# Nanobody design against Chloroflexota endoribonuclease YbeY

Target, YbeY (possibly a single domain): MNDIFISIDPEFNTSIKKKNLRNCIVSSINHGALDDYDESISLSITSNKKLEELNYNFLGKKEPTDVLAFPFNNNWKEGKVTDINTANNENLKYLGDIFISFPKIIEQAKTHKTGIELELNIILAHGVLHLLGYDHKNKIMKQKMIIKTVDIIKHLKLDHIKAKLSLEGRNG

Starting nanobody (VHH): EVQLVESGGGLVQAGGSLRLFCAASGFTFDFYRSAWLRQAPGKRREWVALITPLGNTLYADSVKDRFTISRDNAKNTVSLQMNSLKPEDTAIYFCARQPRGVLSLWGQGTQVTVSS

Folding the sequences together gives this model.
């Protein structure tokens, strides 16, 4: 059985239920993974300060961000395992780590008029899809991620129509 | 300068225990995924244990329930407690920071030899 590790900084603990985060992760994996999935995953809900430190240490950017996703390996590309033999011989089954700034989610929920619950689920789904090798470098890839995210939100019985409209408008 | 130095290896009889240590200079472990890997003669380097930035631990099936990875932020060390050692645990053991990630860092390794 694969493990879903979830940590919520104590200052945010009363605002967020781990069960809801686990449900989002499971739904994101089920919609995003096109091959058999048996890997553990880690999620941290934390501060702007932590995300800024991570962003600087790993990407050289001295600024906070809403989510960072760190794949454990390069085995996943657009939901598929790219080297079956290497993946089958891997003796540690780990997808990677996701860090989310809750203060940034609060800010973005106001900006996008999504509310905190919907915004958090959108961003978490986005993080899981990144670990599964999805990207938004171009318009086609971005649309694919939007479709996957909306399907996840619909499965979670959240407002997928609002999610779709909001995500399509974040083009800039 | 950023460095990792492993210690604690040696010769031990089957059924025995060893504790390996990995000391860091130039950074602190608490931001990074840290791991122990090992390489037996003629074999590929394999994962042994992983500790996530949040302190969650994962183990290879071959060492599960026998080995324990831990992190001591006060001493800036990562350690591996190895119990019930078997001859197949004989290998050079490597400490690694953020293996397969950006800014990967590896130690030079410490030899563990388990005799029958």
């Amino acid at each position: 059985m694969n493990d879903i590790f979830i940590s919520i900084d104590p200052e945010f603990n009363t605002s967020i239920k781990k069960k809801n985060l686990r449900n989002c992760i499971v739904s994101s994996i089920n919609h995003g993974a096109l091959d058999d999935y048996d890997e553990s995953i880690s999620l941290s809900i934390t501060s702007n300060k932590k995300l800024e430190e991570l962003n600087y240490n790993f990407l050289g950017k001295k600024e906070p961000t809403d989510v960072l996703a760190f794949p454990f390996n390069n085995n996943w590309k657009e939901g598929k395992v790219t080297d079956i033999n290497t993946a089958n011989n891997e003796n540690l089954k780990y997808l990677g780590d996701i860090f989310i700034s809750f203060p940034k989610i609060i800010e973005q929920a106001k900006t996008h008029k999504t509310g905190i619950e919907l915004e958090l689920n959108i961003i978490l789904a986005h993080g899981v899809l990144h670990l599964l090798g999805y990207d938004h470098k171009n318009k086609i890839m971005k649309q694919k991620m939007i479709i996957k995210t909306v399907d996840i939100i619909k499965h979670l019985k959240l407002d997928h129509i609002k999610a779709k409209l909001s995500l399509e408008g974040r083009n800039g | 300068e950023v460095q990792l130095v492993e210690s604690g290896g040696g010769l031990v009889q089957a059924g025995g225990s060893l504790r390996l240590f990995c000391a860091a200079s130039g950074f602190t472990f608490d931001f990074y995924r840290s791991a122990w890997l090992r390489q037996a003669p003629g074999k590929r380097r394999e994962w042994v244990a992983l500790i996530t930035p949040l302190g969650n631990t994962l183990y290879a099936d071959s060492v599960k329930d026998r080995f324990t990875i831990s992190r001591d932020n006060a001493k800036n060390t990562v350690s591996l407690q190895m119990n019930s050692l078997k001859p197949e645990d004989t290998a050079i053991y490597f400490c690694a920071r953020q293996p397969r990630g950006v800014l990967s860092l590896w130690g030079q390794g410490t030899q563990v030899t388990v005799s029958s």

The site spanned the target's strand residues F5, S44, F70, D97 and F99, loop residues including F72, E90, L92 and Y94, and a patch around E53 and F58. It mixed aromatic surface with acidic groups.

All structures and outcomes here were computed, not measured. Numbering is sequential along each chain and follows no antibody scheme. Replacements always refer to the binder, and each candidate was built on and compared with the current lead, initially the starting nanobody.

## 1. R33H+L103V

R33 in CDR1 formed a salt bridge with target D97, hydrogen-bonded to the F70 backbone and lay against F72. L103 in CDR3 had no steady contact. The pair was a predicted loss for binding.

H33 touched target F72 and Y94 and hydrogen-bonded to D97, while V103 stayed clear. Losing arginine's charge and reach may have hurt, but neither replacement was tested alone.

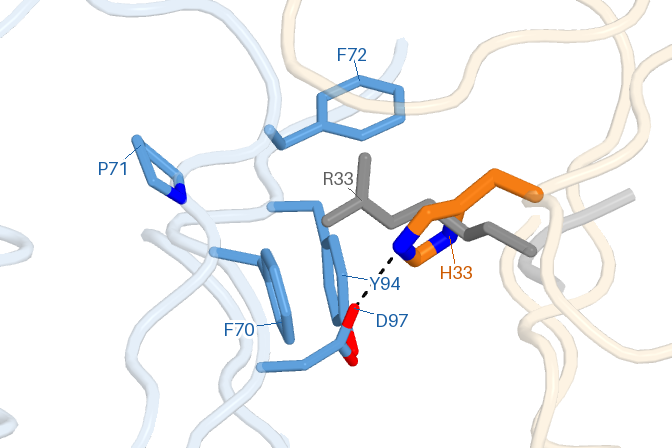
R33H near target F70, F72, Y94 and D97, with the old side chain gray, the new one orange and target residues blue. These views use one predicted model apiece and draw its polar contacts as dashes; a bond that most other predictions lack is treated as absent in the text.

## 2. N56S

N56 in CDR2 rested against target F5. After N56S, the binder was predicted to bind far more loosely.

No reliable pose emerged, so contacts could not explain why shortening this polar side chain mattered so much here.

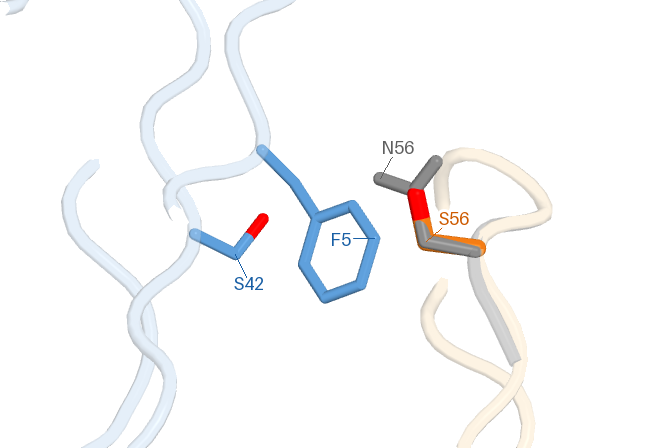
N56S, laid onto the earlier design's pose, near target F5 and S42.

## 3. Y32F+N56Y

Y32 in CDR1 touched target F58, and binder N56 touched target F5. Under Y32F+N56Y, modelled binding was much worse.

The candidate could not be placed with confidence. Either the lost hydroxyl at 32 or the added bulk at 56 could have been responsible.

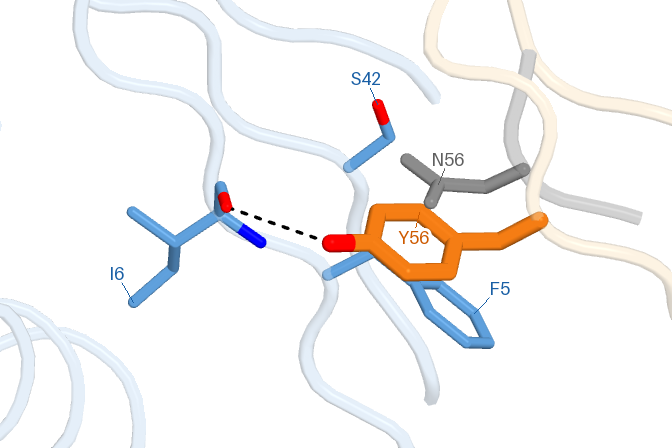
N56Y near target F5, I6 and S42.

## 4. T52N+L58Q

In CDR2, T52 contacted target Y94, and L58 lay against target F5 and Y94. The candidate's computed affinity was far lower than the current lead's.

The pose was again uncertain. Both replacements put polar amides where aromatic rings had been met, plausibly a poor match.

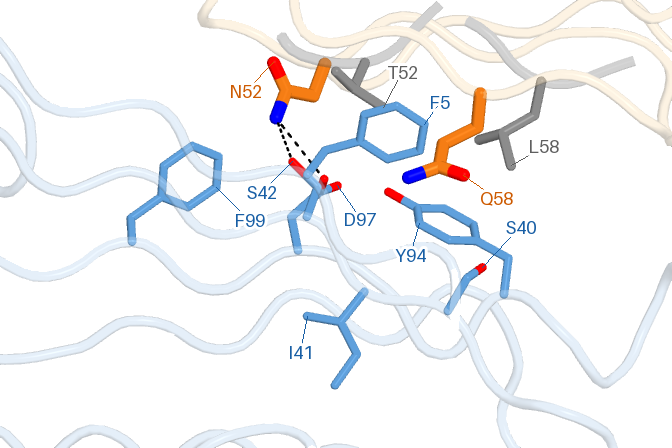
T52N and L58Q near target F5, S42, Y94 and D97.

## 5. R100N

R100 in CDR3 lay against target F72 and N73 and formed a salt bridge with E90. The R100N variant was predicted to bind better and became the current lead.

N100 only grazed target F70, P71 and F72, while framework A60 gained contact with target N91. The long arginine may have hindered seating more than its salt bridge helped.

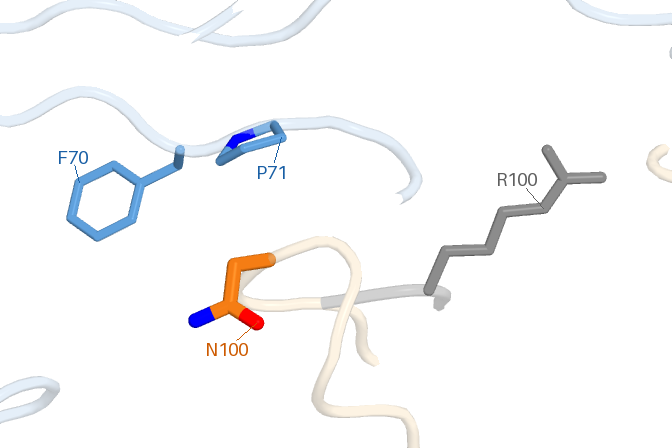
R100N near target F70 and P71, with the old binder laid onto the new pose.

## 6. R33F+P53I+L54V

R33 paired with target D97, touched F72 and hydrogen-bonded to the F70 and P71 backbone. In CDR2, P53 touched target F99 and L54 touched target S44. With these replacements made, binding was expected to be better, and all three were carried forward.

F33 nestled among target F70, P71, F72, Y94, G96 and D97. I53 met target F70 and F99, and V54 met S42, S44, D97 and F99. The backbones of I53 and V54 hydrogen-bonded to target D97, as did binder T52, although framework hydrogen bonds to target E90 and N91 disappeared.

The combination seemingly filled an aromatic patch while giving D97 new partners. Unlike proline, isoleucine has a backbone NH to donate.

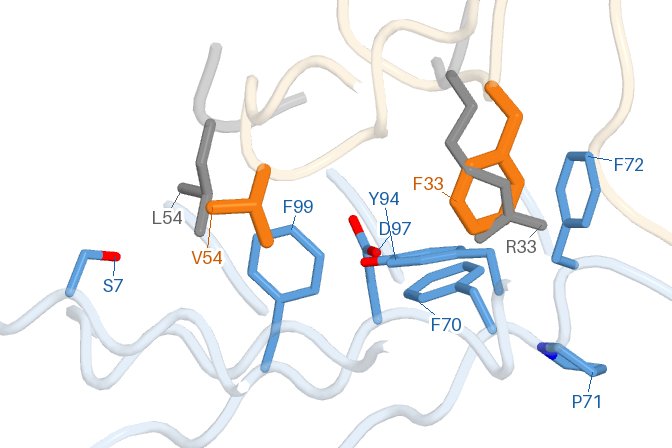
R33F and L54V near target F70, F72, Y94, D97 and F99.

## 7. I53V

I53 lay against target F70 and F99, with its backbone bonded to D97. I53V was a large predicted loss for binding.

V53 kept the hydrogen bond and target F99 but no longer reached F70, and binder V54 lost target S42. Isoleucine's extra carbon apparently mattered for spanning the two rings.

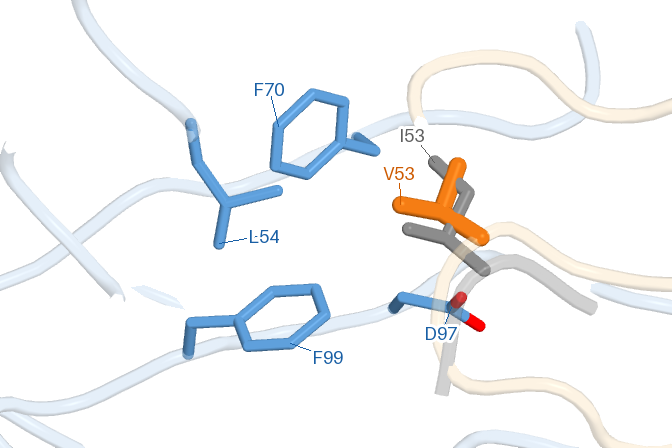
I53V near target F70, D97 and F99.

## 8. Q98L

Q98 in CDR3 touched target F72 and hydrogen-bonded to its backbone. After Q98L, the binder was expected to bind more loosely.

L98 merely brushed target F72, and binder F31 lost target F58. Leucine's side chain cannot hydrogen-bond, which probably removed a useful anchor.

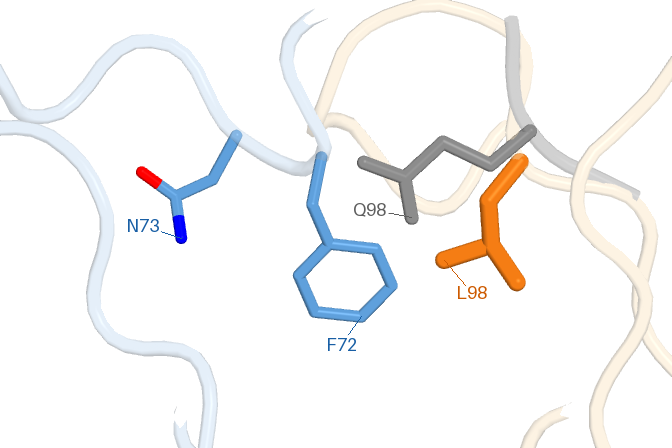
Q98L near target F72 and N73.

## 9. F33T+N56D+P99H

F33 filled the patch around target F70, F72 and Y94. N56 touched target F5 and hydrogen-bonded to S42, while P99 in CDR3 touched target F58. Under these replacements, predicted binding was much worse.

T33 hydrogen-bonded to target D97 but packed only against F72. D56 kept target F5 without the S42 bond, H99 kept F58, and binder T52 and I53 lost their bonds to D97. The missing ring was a likely contributor, though not isolated.

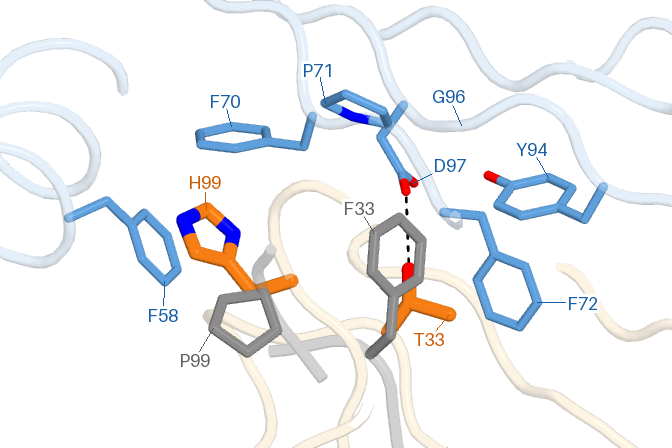
F33T and P99H near target F58, F70, F72, Y94 and D97.

## 10. F33W

F33 contacted target F70, P71, F72, Y94, G96 and D97. Modelled affinity for F33W was far below the current lead's.

W33 retained most of those neighbours and hydrogen-bonded to target D97. However, binder T52 lost its own D97 bond, F31 lost target F58, and V54 lost target S42. The larger ring probably displaced the surrounding loops.

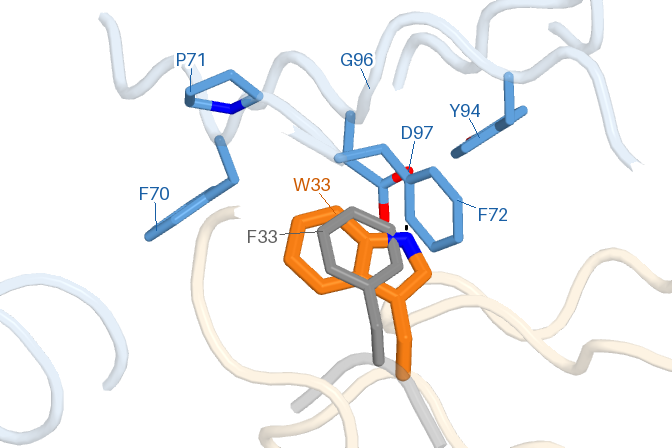
F33W near target F70, F72, Y94 and D97.

## 11. F33L+I53V

F33 occupied the aromatic patch, and I53 spanned target F70 and F99. The F33L+I53V variant was predicted to bind far worse.

L33 reached only target F72 and Y94. V53 kept F99, but its backbone bond to D97 vanished, as did the bond from binder T52. Both side chains appeared too small, although I53V had already been costly alone, leaving leucine's share unclear.

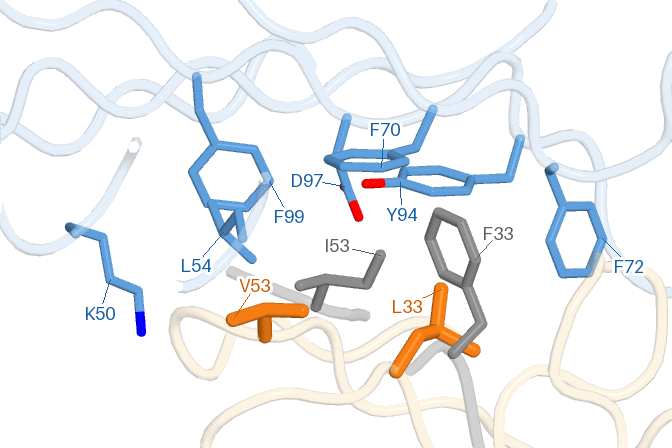
F33L and I53V near target F70, F72, Y94, D97 and F99.

## 12. N100G

N100 had only a glancing contact with target N74. With N100G made, binding was expected to be comparable, and N100 was kept.

G100 skimmed target P71 and N74. Asparagine apparently added little, suggesting that candidate 5 had benefited mainly from removing arginine.

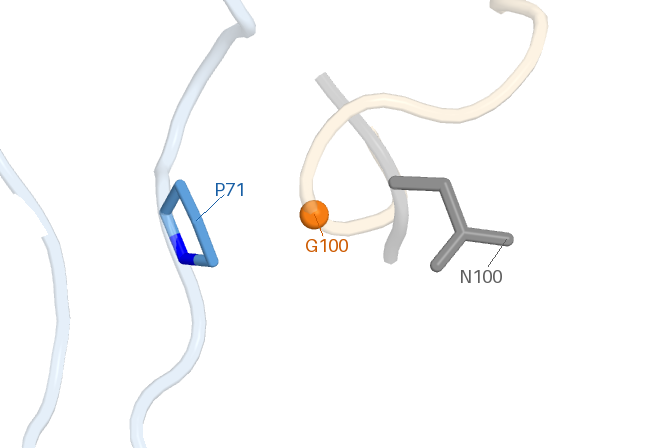
N100G near target P71.

## 13. N56S+L58K

N56 touched target F5 and hydrogen-bonded to S42, while L58 lay against target L92 and Y94. The pair was a large computed loss for binding.

S56 kept target F5 but lacked the S42 bond. K58 left the hydrophobic contacts for a salt bridge with target D3. That was plausibly a poor trade, though the two effects were not separated.

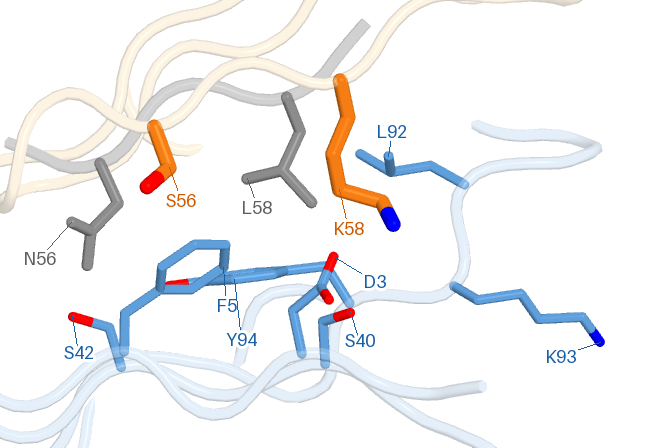
N56S and L58K near target D3, F5, S42, L92 and Y94.

## 14. D30E+L103F

Neither D30 in CDR1 nor L103 in CDR3 had a steady target contact. After D30E+L103F, the binder was predicted to bind tighter, and this became the current lead.

E30 formed a salt bridge with target K50, despite sitting near the like-charged E53. F103 reached target F72. Both larger side chains seemed to close gaps, and either could have supplied the gain.

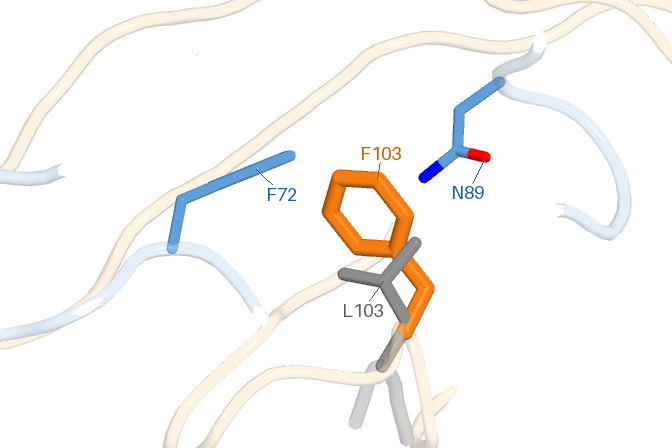
L103F near target F72 and N89.

## 15. N56S+P99D

N56 still touched target F5 and hydrogen-bonded to S42, while P99 now had no steady contact. Under N56S+P99D, modelled binding was better, and both replacements were kept.

S56 preserved both interactions, and D99 had no steady partner. Binder W47 lost target N91, and CDR3 lost backbone hydrogen bonds to target F72 and N74, so contacts did not explain the gain. Removing proline may have relaxed CDR3. Given candidates 2 and 13, serine's effect apparently depended on its surroundings.

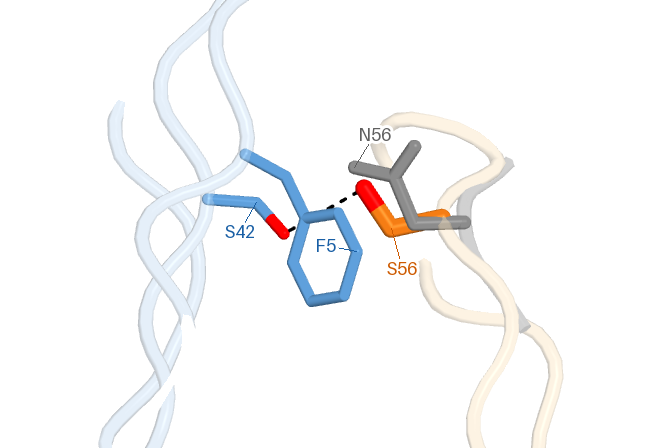
N56S near target F5 and S42.

## 16. F33T+V102N

F33 lay against target F70, P71, F72, Y94 and D97, and V102 in CDR3 grazed target N85. The candidate's predicted affinity was far lower than the current lead's.

N102 gained a backbone-to-backbone hydrogen bond with target F72. T33 again bonded to D97 and packed only against F72, while binder T52 and I53 lost their D97 bonds and L50 lost target Y94. The resemblance to candidate 9 suggested that threonine underfilled the patch.

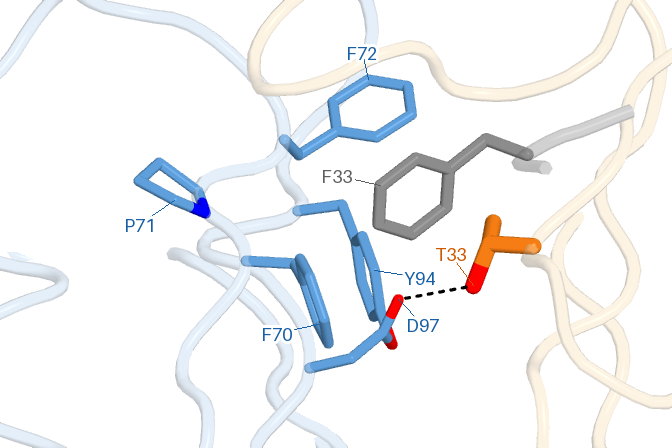
F33T near target F70, F72, Y94 and D97.

## 17. F31H+V54L+G101Y

F31 in CDR1 rested on target helix residues E53, L54 and N57. V54 touched target S42, S44, D97 and F99 and bonded to D97 through its backbone. G101 in CDR3 brushed target F72, N73 and N89. The variant was expected to bind much worse.

H31 hydrogen-bonded to target N57 but lost target L54. Binder L54 kept valine's contacts and added target L43, Y101 met target P71, N73 and N74, and binder L50 lost target Y94. Weaker hydrophobic packing on the helix or crowding elsewhere could have been responsible.

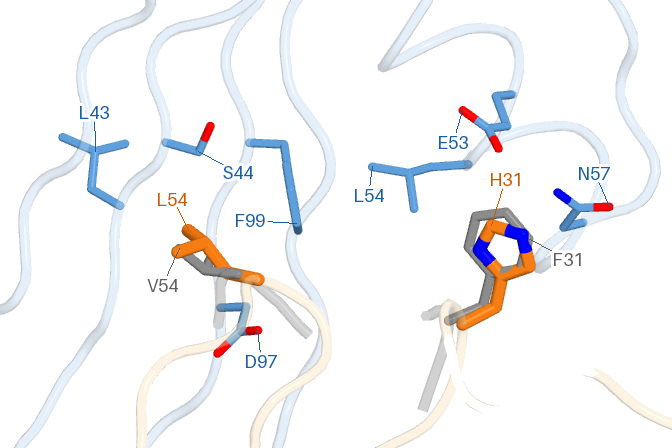
F31H and V54L near target S44, E53, L54, N57, D97 and F99.

## Final design and what the target wants

Candidate 15 was the best overall, carrying D30E+R33F+P53I+L54V+N56S+P99D+R100N+L103F. It was predicted to bind far better than the start, with a confidently modelled interface.

Final sequence: EVQLVESGGGLVQAGGSLRLFCAASGFTFEFYFSAWLRQAPGKRREWVALITIVGSTLYADSVKDRFTISRDNAKNTVSLQMNSLKPEDTAIYFCARQDNGVFSLWGQGTQVTVSS

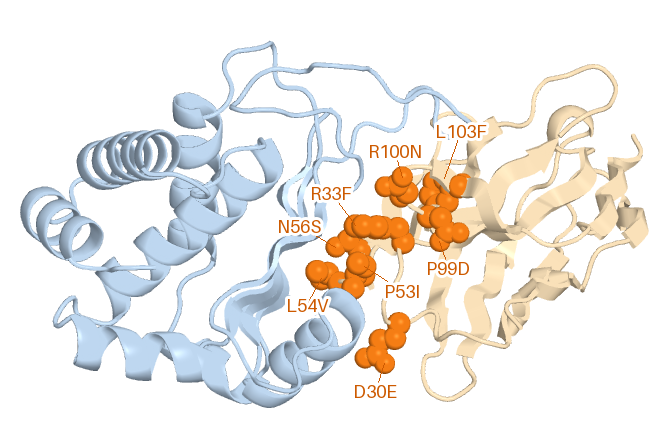
The final complex, with the target pale blue, the binder pale orange and side chains differing from the start as orange spheres.

The predictions favored a closely fitted hydrophobic core: binder F33 among target F70, F72 and Y94, and I53 spanning target F70 and F99, flanked by L50, V54 and L58. Target D97 was best served by binder T52 and the backbones of 53 and 54, and the target F72 backbone by binder Q98.

At the edges, the favored design had F31 on the target helix, E30 near target K50 and F103 against target F72, though none was tested alone. Position 56 suited a small polar residue bonding to target S42, with serine succeeding only alongside P99D. Position 100 accepted asparagine or glycine.

The predictions argued against tryptophan at 33, valine at 53, leucine at 98 and arginine at 100. Combinations that shrank F33 or made L58 polar also fared badly. A new hydrogen bond or salt bridge generally did not make up for disturbed packing around the target's aromatic rings.